# Antibody mutations at a helical site on CbpM

A methionine wedged between two aspartates marks this site on the chaperone modulatory protein CbpM from Alphaproteobacteria, where hydrophobic and acidic side chains lie side by side. The binder is an antibody Fv. All structures and binding outcomes here come from a predictive model, not from measurement.

Target sequence: MARTLAEVVATTEVAENDVVAWVEQRWVLPSEQDDQWLFDDADVARVSLIQELREDMDVNDDAMPVVLKLLDQVYGLRAALQEMQEAVQSLPEEHRQALQDRVQDVLRRHGQG

Starting design: VH: QVQLQESGPGLVKPSETLSLTCTVSGFNVSYSSWHWVRQAPGKGLEWLGVIYPYGFTYYNTPFTSRLTISVDTSKNQFSLKLSSVTAADTAVYYCARKYRSAFPHWGQGTLVTVSS VL: EIVLTQSPDFQSVTPKEKVTITCRASQSVNSKLHWYQQKPDQSPKLLIKHASTLESGIPSRFSGSGSGTDFTLTINSLEAEDAATYYCQQSNSFPLTFGQGTKLEIK

Computed backbone of the complex, before any changes:
């Protein structure tokens, strides 16, 4: 469900000027249609997250893009691993077992037991 | 008008896992941070941890090895699992929503007793 | 971890009197200090946020003051329904912590 700026402000109760500034800083990347920003569910969650990082953790303007970039990388890695897991489940059983054994071997070598 | 309600078993055996769910009404669970707070009988309030949008969590130090907080977006719920419980974990457990640094929204609380 | 120490632990008070509860933080929490009221068998209820801002719907007889490490909750003319336990809570740094509580009773 796409939301306008006014709807995002109403939903998150984040000040409009703050949301505008964050889009301009590219901390939030809504789509644009007819000169109007449209925020999907992920965009709204991101607006809420930025507000909480600022208020709760005192993440300043210099640190915010670094924190958001790290979070994006973690989320991207989780999504990639989930896609790989689904692909592995489509393999014949003997191939799945061999791959699982190798993953366990890698985890053991890096001390993640 | 955000409303929160805890649910789960009121009795848990020692060494087992305490599992609670908070059902959120009137607000999308993906758009806020969600907290668990507990209160042992006759004692004060103890913050347990938080889950943020994107599933990022932070747990109070004594609980880092035993606590898991998660979200189920399809049911608009978030949950708490506390492993290896003892009698010291007997408490009323509250779910709460943080807003502008404070907790204006709380569930009604649910008593969990850890007993043989 | 920031320890919040409330004073007093307990106070028996007469209606219409002024009540003062203090909260001292072990290190600065700036203005990120909040006050809650809890009646028996009820959830905590937010009274004051950010040291001095009255939450919507809370009677004006409640007020808060302070910054840094020393904070005060004041009830200017105590009513019978104000008998409860009061907690301060800081949100300046993790872990979030609460004071030990102050119980007010009516004489």
């Amino acid at each position: 469900m796409a939301r306008t700026l006014a709807e995002v402000v109403a939903t998150t109760e984040v000040a409009e000027n703050d949301v505008v500034a964050w889009v301009e800083q590219r901390w939030v990347l809504p789509s644009e249609q007819d000169d109007q920003w449209l925020f999907d569910d992920a965009d709204v969650a991101r607006v809420s997250l930025i507000q909480e990082l600022r208020e709760d953790m005192d993440v300043n303007d210099d640190a915010m893009p670094v924190v958001l970039k790290l979070l994006d990388q973690v989320y991207g890695l989780r999504a990639a691993l989930q896609e790989m897991q689904e692909a592995v489940q489509s393999l014949p059983e003997e191939h799945r077992q061999a791959l699982q054994d190798r993953v366990q071997d890698v985890l053991r070598r890096h001390g993640q037991g | 008008q955000v409303q929160l309600q805890e649910s789960g078993p009121g009795l848990v055996k020692p060494s087992e896992t305490l599992s609670l769910t908070c059902t959120v009404s009137g607000f999308n669970v993906s758009y806020s941070s969600w907290h668990w707070v507990r209160q042992a009988p006759g004692k004060g309030l103890e913050w347990l941890g938080v889950i943020y949008p994107y599933g990022f969590t932070y747990y109070n130090t004594p609980f880092t090895s035993r606590l898991t907080i998660s979200v189920d977006t399809s049911k608009n719920q978030f949950s708490l699992k506390l492993s290896s419980v003892t009698a010291a974990d007997t408490a009323v457990y509250y779910c709460a929503r943080k807003y502008r640094s404070a907790f204006p929204h709380w569930g009604q609380g649910t008593l969990v007793t850890v007993s043989s | 971890e920031i320890v919040l120490t409330q004073s007093p632990d307990f106070q028996s008070v007469t209606p219409k009197e002024k009540v003062t509860i203090t909260c001292r933080a072990s290190q600065s929490v700036n203005s990120k200090l909040h006050w809650y009221q809890q009646k028996p068998d009820q959830s905590p209820k937010l009274l004051i946020k950010h040291a001095s801002t009255l939450e919507s719907g809370i009677p004006s007889r409640f007020s808060g003051s302070g910054s840094g490490t020393d904070f005060t909750l004041t009830i200017n003319s105590l009513e019978a329904e104000d008998a409860a336990t009061y907690y301060c809570q800081q949100s300046n740094s993790f872990p979030l912590t609460f004071g030990q509580g102050t119980k007010l009773e009516i004489k």

Binder residues carry the prefix H: for the heavy chain or L: for the light chain, and target residues carry none. Numbering runs sequentially along each chain rather than by an antibody scheme. Each step is compared with the parent, the best design up to that point.

At the start, CDR-H2 lies against Ala45, Leu49, Glu52, Met57 and Leu71. CDR-H1 reaches Asp41 and Glu52, CDR-H3 spans Glu13, Glu55 and Asp56, and the light chain meets the stretch from Glu55 to Asp58.

## Step 1: H:F56L and L:L96F

The pair H:F56L and L:L96F is predicted to be beneficial and is carried forward. In CDR-H2, the smaller H:Leu56 keeps the phenylalanine's contact with Leu71. In CDR-L3, L:Phe96 reaches Asp56, where leucine has no stable partner. H:Tyr52 also gains packing and a hydrogen bond with Asp56, and H:Lys98 a salt bridge to Glu52. A closer fit around Asp56 may explain the gain, though neither mutation is tested alone.

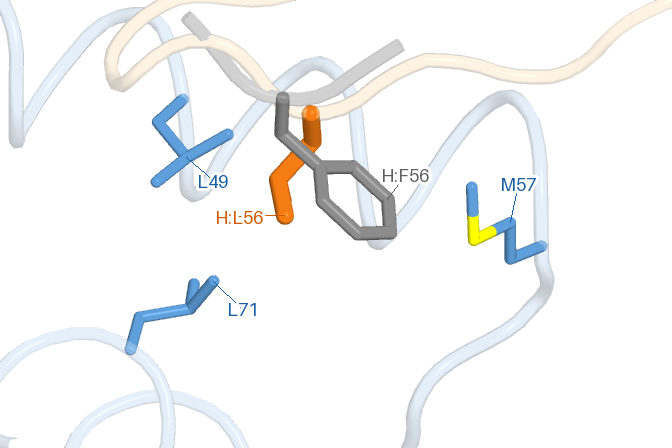
H:F56L beside Leu49, Met57 and Leu71, with the old side chain in gray, the new one in orange and target residues in blue. In every panel, a dashed line is a polar contact in that particular model; the description keeps to bonds found in a majority of the models.

## Step 2: H:Y31L, H:L56R, H:Y99R and L:F96N

With H:Y31L, H:L56R, H:Y99R and L:F96N, the antibody is far less likely to bind, by the model, and has no reliable placement. In the parent, H:Tyr31 of CDR-H1 hydrogen-bonds to Arg3 and Asp41, H:Leu56 touches Leu71, H:Tyr99 of CDR-H3 engages Glu13, and L:Phe96 rests on Asp56. Removing three rings while putting a charge beside a leucine plausibly costs too much packing.

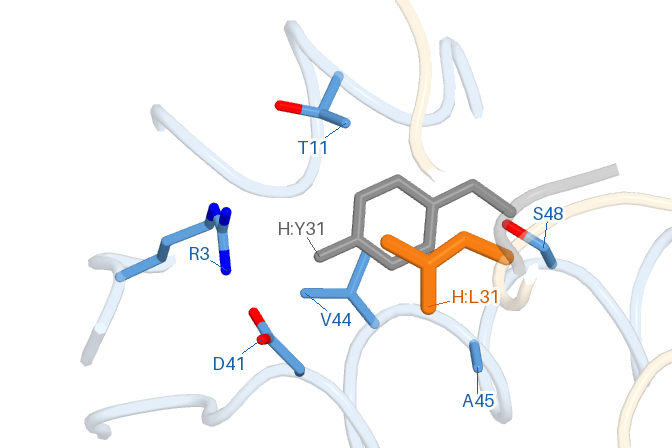
H:Y31L laid onto the parent's pose, near Arg3, Asp41, Val44 and Ala45.

## Step 3: H:S32H and H:S33K

The CDR-H1 mutations H:S32H and H:S33K are predicted to be strongly deleterious. H:Ser32 only grazes Glu52, but H:Ser33 hydrogen-bonds to it through both backbone and side chain. Lysine might seem a natural partner for glutamate, yet the model finds no convincing complex. There may be too little room here for long side chains.

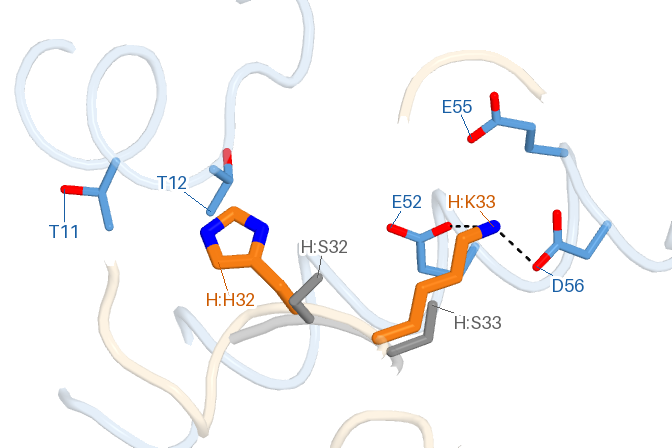
H:S33K and H:S32H with Thr11, Thr12, Glu52, Glu55 and Asp56.

## Step 4: H:P53Q, H:G55D, H:R100S and L:F94L

Together, H:P53Q, H:G55D, H:R100S and L:F94L make binding more likely, by the model, and this design becomes the parent. In CDR-H2, H:Gln53 retains proline's packing against Ala45 and Leu49 and adds a hydrogen bond to Ser48. H:Asp55 forms a salt bridge with Arg78, which glycine hardly reaches. H:Ser100 gives up the arginine's hydrogen bond to the Glu13 backbone, while L:Leu94 takes over the contact with Met57. The new polar contacts in CDR-H2 are a plausible source of the gain, but the four contributions cannot be separated.

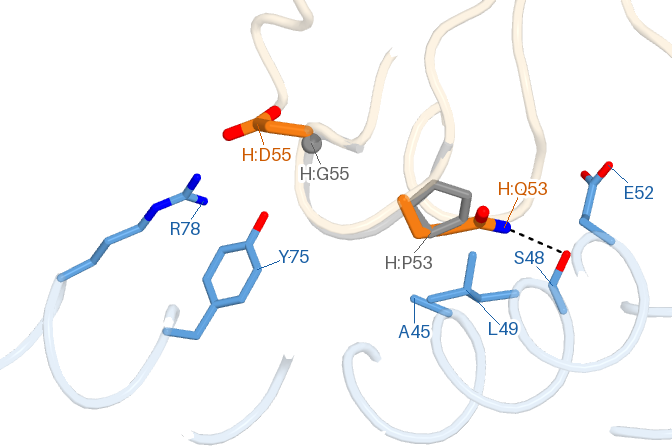
H:P53Q and H:G55D with Ala45, Ser48, Leu49 and Arg78.

## Step 5: H:K98T and L:N92Y

H:K98T with L:N92Y is predicted to be beneficial, and both mutations are kept. In CDR-H3, H:Lys98 forms salt bridges with Glu52, Glu55 and Asp56, whereas threonine merely brushes Glu52. Position L:92 stays peripheral with either side chain. Elsewhere, H:Tyr54 gains a hydrogen bond to Asp72, and H:Tyr31 trades its Arg3 and Asp41 hydrogen bonds and its Val44 contact for packing on Ala42 and Ala45. Contacts at the mutated positions do not explain the gain; perhaps the shorter threonine lets the loops settle differently.

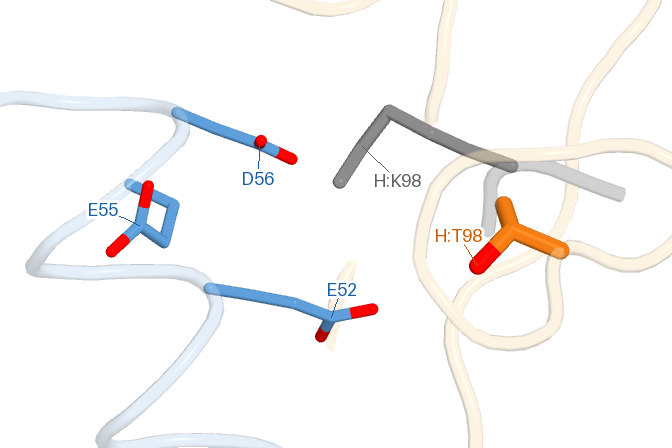
H:K98T beside Glu52, Glu55 and Asp56.

## Step 6: H:Q53H, H:D55G, H:L56F and H:T98L

The model finds binding much less likely after H:Q53H, H:D55G, H:L56F and H:T98L, and cannot place the antibody with confidence. In the parent, H:Gln53 now hydrogen-bonds to the Ala45 backbone, and H:Asp55 pairs with Arg78. Glycine cannot make that salt bridge, and the other mutations put bulkier groups near Leu49, Leu71 and Glu52. Lost charge pairing and crowding could both contribute.

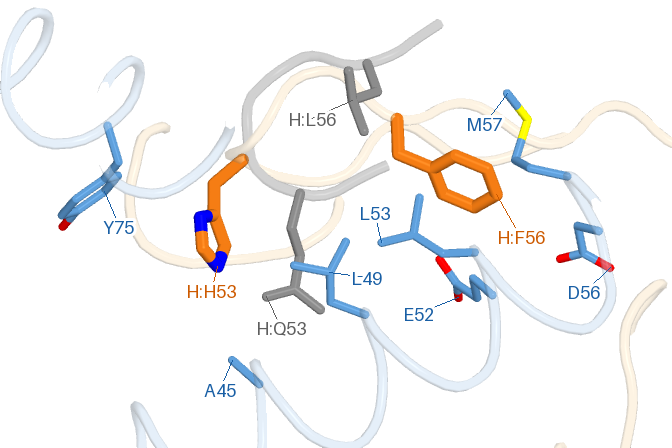
H:Q53H and H:L56F among Ala45, Leu49, Leu53, Met57 and Tyr75.

## Step 7: H:Y52L and H:T98V

Combining H:Y52L with H:T98V is predicted to be highly deleterious, and no dependable pose emerges. H:Tyr52 of CDR-H2 lies across Glu52, Asp56 and Met57 and hydrogen-bonds to Asp56. Leucine has neither its flat ring nor its hydroxyl. Since valine is close to threonine in size and H:Thr98 makes little contact, the tyrosine is the likelier loss.

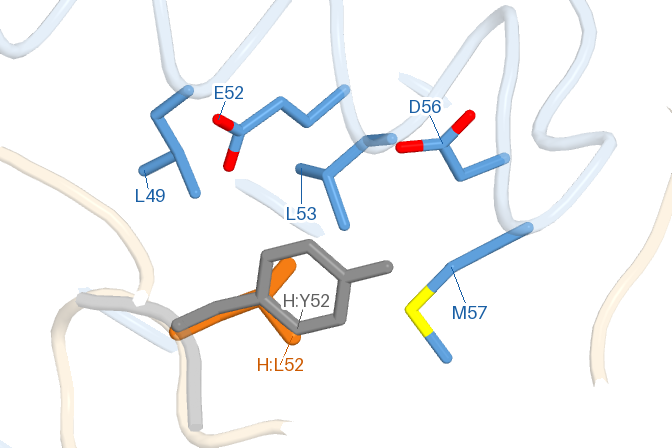
H:Y52L with Leu49, Glu52, Leu53, Asp56 and Met57.

## Step 8: H:Y99D and L:F96E

H:Y99D and L:F96E leave the design far less likely to bind, by the model. The parent's H:Tyr99 hydrogen-bonds to the backbone of Ala10 and Thr11 and rests against Thr11 and Glu13, while aspartate scarcely reaches Thr11. L:Glu96 replaces a ring on Asp56 with a like charge. H:Leu56 picks up contact with Met57, but lost packing and repulsion from the acidic surface probably outweigh it.

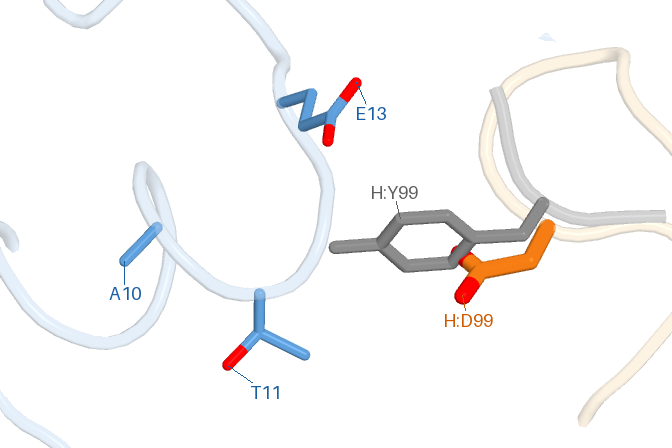
H:Y99D beside Ala10, Thr11 and Glu13.

## Step 9: H:Y99M and L:S91Y

The predicted effect of H:Y99M and L:S91Y is neutral, so the parent stays. Methionine loses the tyrosine's hydrogen bonds and keeps only a glancing contact with Thr11. In CDR-L3, L:Ser91 skims Asp56, and its replacement finds no steady partner. The H:Tyr99 contacts therefore seem dispensable, which points toward charge or the loss of L:Phe96 as the trouble in step 8.

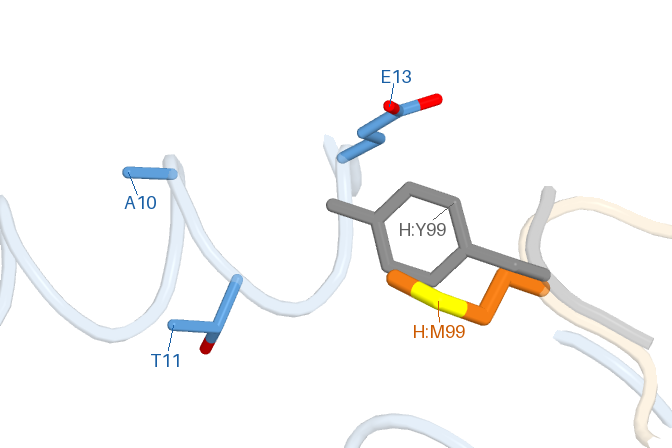
H:Y99M beside Ala10, Thr11 and Glu13.

## Step 10: H:D55G, H:L56F, L:N30G and L:F96L

A large deleterious effect is predicted for H:D55G, H:L56F, L:N30G and L:F96L, with the pose left uncertain. Three of these restore starting residues, removing the side chains that meet Arg78, Leu71 and Asp56. L:Asn30 of CDR-L1 has no stable target contact, so the reversions are the more likely cause.

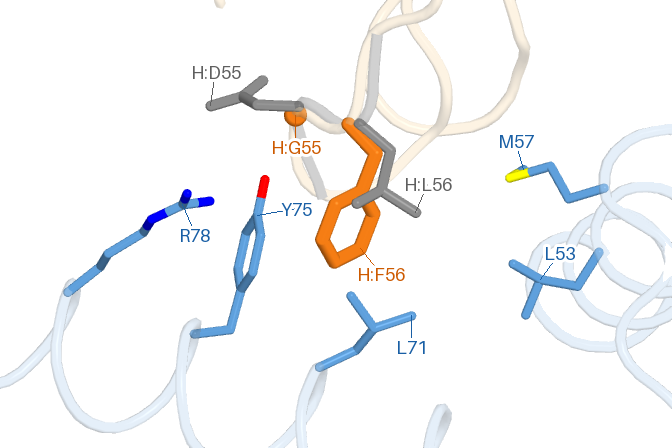
H:L56F and H:D55G laid onto the parent's pose, near Met57, Leu71, Tyr75 and Arg78.

## Step 11: H:Y31I and H:Y54F

By the model, H:Y31I with H:Y54F makes binding much less likely and yields no well-defined complex. H:Tyr31 covers Asp41, Ala42 and Ala45, a surface that branched isoleucine may fit poorly. H:Tyr54 of CDR-H2 nestles among Leu49, Leu71 and Tyr75 and hydrogen-bonds to Asp72. Phenylalanine keeps the ring but lacks the hydroxyl for that bond. Either mutation could be responsible.

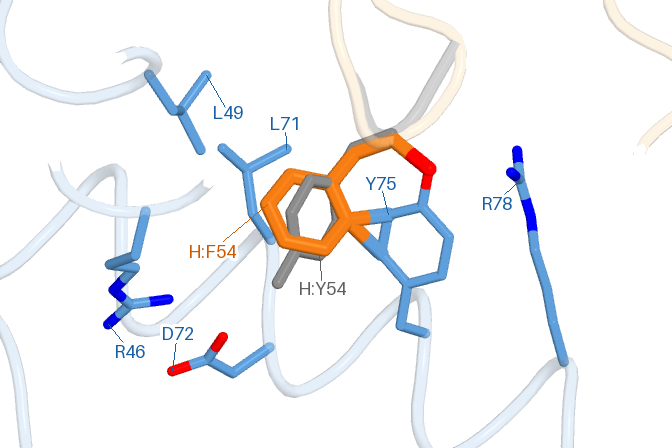
H:Y54F among Leu49, Leu71, Asp72, Tyr75 and Arg78.

## Step 12: H:Y52F and L:K32R

H:Y52F and L:K32R are predicted to be strongly deleterious, conservative as both are. H:Phe52 still lies against Glu52, Asp56 and Met57 but loses the hydrogen bond to Asp56. In CDR-L1, L:Arg32 keeps lysine's salt bridge to Glu55 and adds another to Asp56. This suggests that the tyrosine hydroxyl matters, perhaps by satisfying a partly covered carboxylate, although the arginine may carry its own cost.

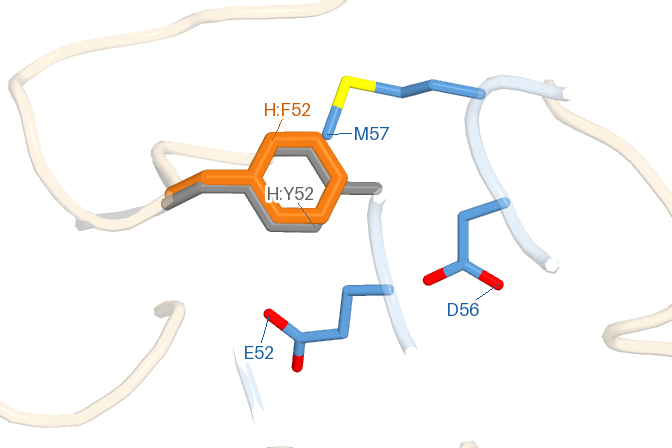
H:Y52F against Glu52, Asp56 and Met57.

## Step 13: H:S33K and H:Q53V

The variant carrying H:S33K and H:Q53V is far less likely to bind, by the model, and cannot be reliably positioned. It removes the serine hydroxyl that bonds to Glu52 and the glutamine amide that bonds to the Ala45 backbone. As in step 3, lysine may be too long for H:33, though it again arrives with another mutation.

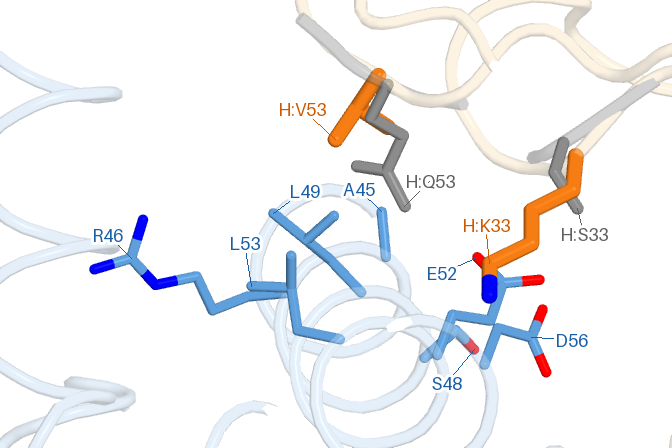
H:Q53V and H:S33K laid onto the parent's pose, near Ala45, Leu49, Glu52 and Asp56.

## Step 14: H:Y31W and H:Y54W

Introducing H:Y31W and H:Y54W is predicted to be severely deleterious, and the model settles on no clear pose. Both positions stay aromatic, so a ring alone appears insufficient. Tryptophan may be too broad for the surface at Ala42 and Ala45 or for the space among Leu49, Leu71 and Tyr75, and it offers no hydroxyl to Asp72.

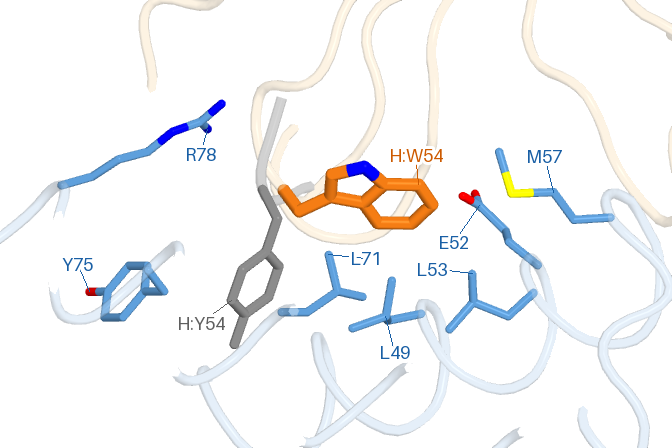
H:Y54W among Leu49, Leu53, Met57, Leu71 and Tyr75.

## Step 15: H:T98N and H:Y99H

With H:T98N and H:Y99H in CDR-H3, modelled binding becomes much less likely. H:Asn98 only brushes Glu52 and Asp56, and H:His99 hydrogen-bonds to Glu13 in place of the Ala10 and Thr11 backbone. The pose shifts: H:Tyr31 regains its bonds to Arg3 and Asp41, while H:Gln53 loses its bond to Ala45 and H:Tyr54 its bond to Asp72. The cost may thus lie in unseating CDR-H2.

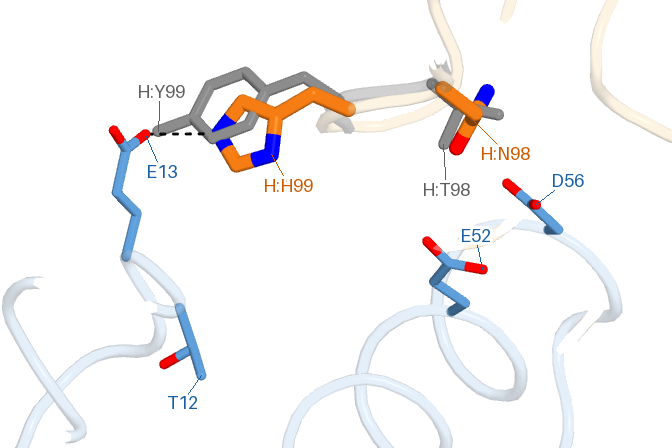
H:Y99H and H:T98N near Thr12, Glu13, Glu52 and Asp56, with the parent laid onto the new pose.

## Step 16: H:Y31R, H:S33G, L:L94S and L:F96W

The set H:Y31R, H:S33G, L:L94S and L:F96W is predicted to be very deleterious. It takes away the ring over Ala42 and Ala45 and the hydroxyl at Glu52. It also alters both CDR-L3 residues that now press against Asp56, shrinking one and enlarging the other. Without a trustworthy pose, the damage cannot be assigned to any one of them.

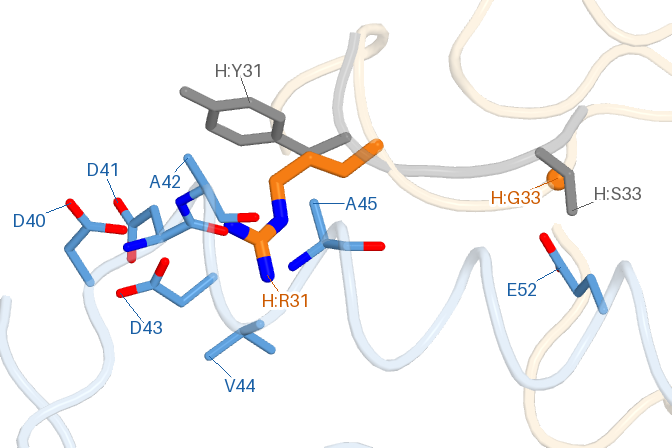
H:Y31R and H:S33G laid onto the parent's pose, near Asp41, Ala42, Ala45 and Glu52.

## Step 17: H:L56F and H:Y99R

H:L56F plus H:Y99R is predicted to be neutral and is not carried forward. Phenylalanine maintains the Leu71 contact, and arginine preserves the bond to the Thr11 backbone and the packing on Glu13. The links from H:Tyr54 to Asp72, H:Asp55 to Arg78 and H:Ser100 to Glu13 disappear, and L:Glu55 comes near the like-charged Glu13. The contacts do not explain why this costs so little, but they caution against treating any of those links as essential.

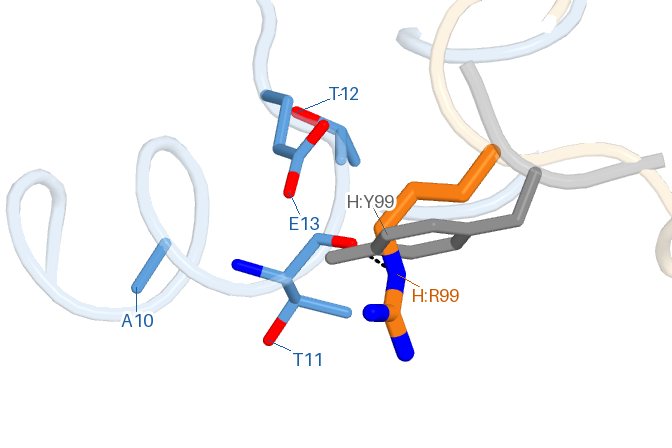
H:Y99R beside Ala10, Thr11, Thr12 and Glu13.

## Step 18: H:S32A, H:Q53R, H:Y54F and H:L56F

After H:S32A, H:Q53R, H:Y54F and H:L56F, the design is far less likely to bind, by the model, and its placement is unresolved. H:Ser32 has no stable contact, and H:Phe56 is tolerated in step 17. Suspicion therefore falls on H:Arg53, a long cation where glutamine fits against Ala45 and Leu49, and on the missing H:Tyr54 hydroxyl.

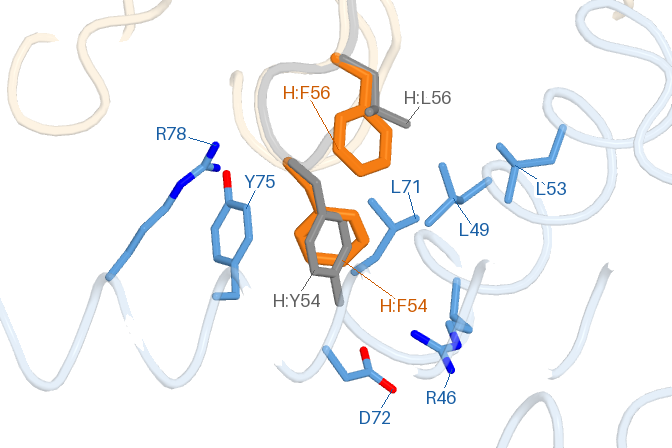
H:Y54F and H:L56F laid onto the parent's pose, near Leu49, Leu71, Asp72 and Tyr75.

## The resulting design

The best design is the one from step 5, carrying H:P53Q, H:G55D, H:F56L, H:K98T, H:R100S, L:N92Y, L:F94L and L:L96F. By the model, it is far more likely to bind than the starting design, and its interface is predicted with confidence.

Final design: VH: QVQLQESGPGLVKPSETLSLTCTVSGFNVSYSSWHWVRQAPGKGLEWLGVIYQYDLTYYNTPFTSRLTISVDTSKNQFSLKLSSVTAADTAVYYCARTYSSAFPHWGQGTLVTVSS VL: EIVLTQSPDFQSVTPKEKVTITCRASQSVNSKLHWYQQKPDQSPKLLIKHASTLESGIPSRFSGSGSGTDFTLTINSLEAEDAATYYCQQSYSLPFTFGQGTKLEIK

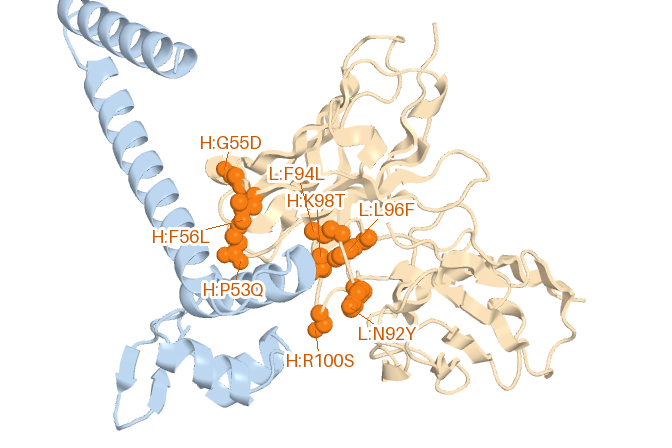
The whole final complex, with the target in pale blue, the binder in pale orange and side chains that differ from the start as orange spheres.

## What CbpM wants from a binder

The predictions favor an interface centered on CDR-H2, although every step combines mutations, so preferences at single positions remain inferences. Tyrosine suits H:52 and H:54, where its ring meets hydrophobic residues and its hydroxyl reaches Asp56 or Asp72, respectively. Around these, the favored arrangement has glutamine at H:53 against Ala45 and Leu49, aspartate at H:55 facing Arg78, and leucine or phenylalanine at H:56 on Leu71.

Beyond that loop, the model prefers tyrosine at H:31 over Ala42 and Ala45, a small hydrogen-bonding serine at H:33 for Glu52, and a compact threonine at H:98. L:Leu94 and L:Phe96 cover Asp56, while L:Lys32 pairs with Glu55. H:99 is more permissive, with methionine and arginine each appearing in a neutral variant.

The predictions argue against bulk at H:33, replacing the tyrosines at H:31, H:52 and H:54, and placing acids near Glu13 or Asp56. Positive charge is no automatic gain on this acidic surface: the model appears to favor close fit and well-placed hydroxyls over additional salt bridges.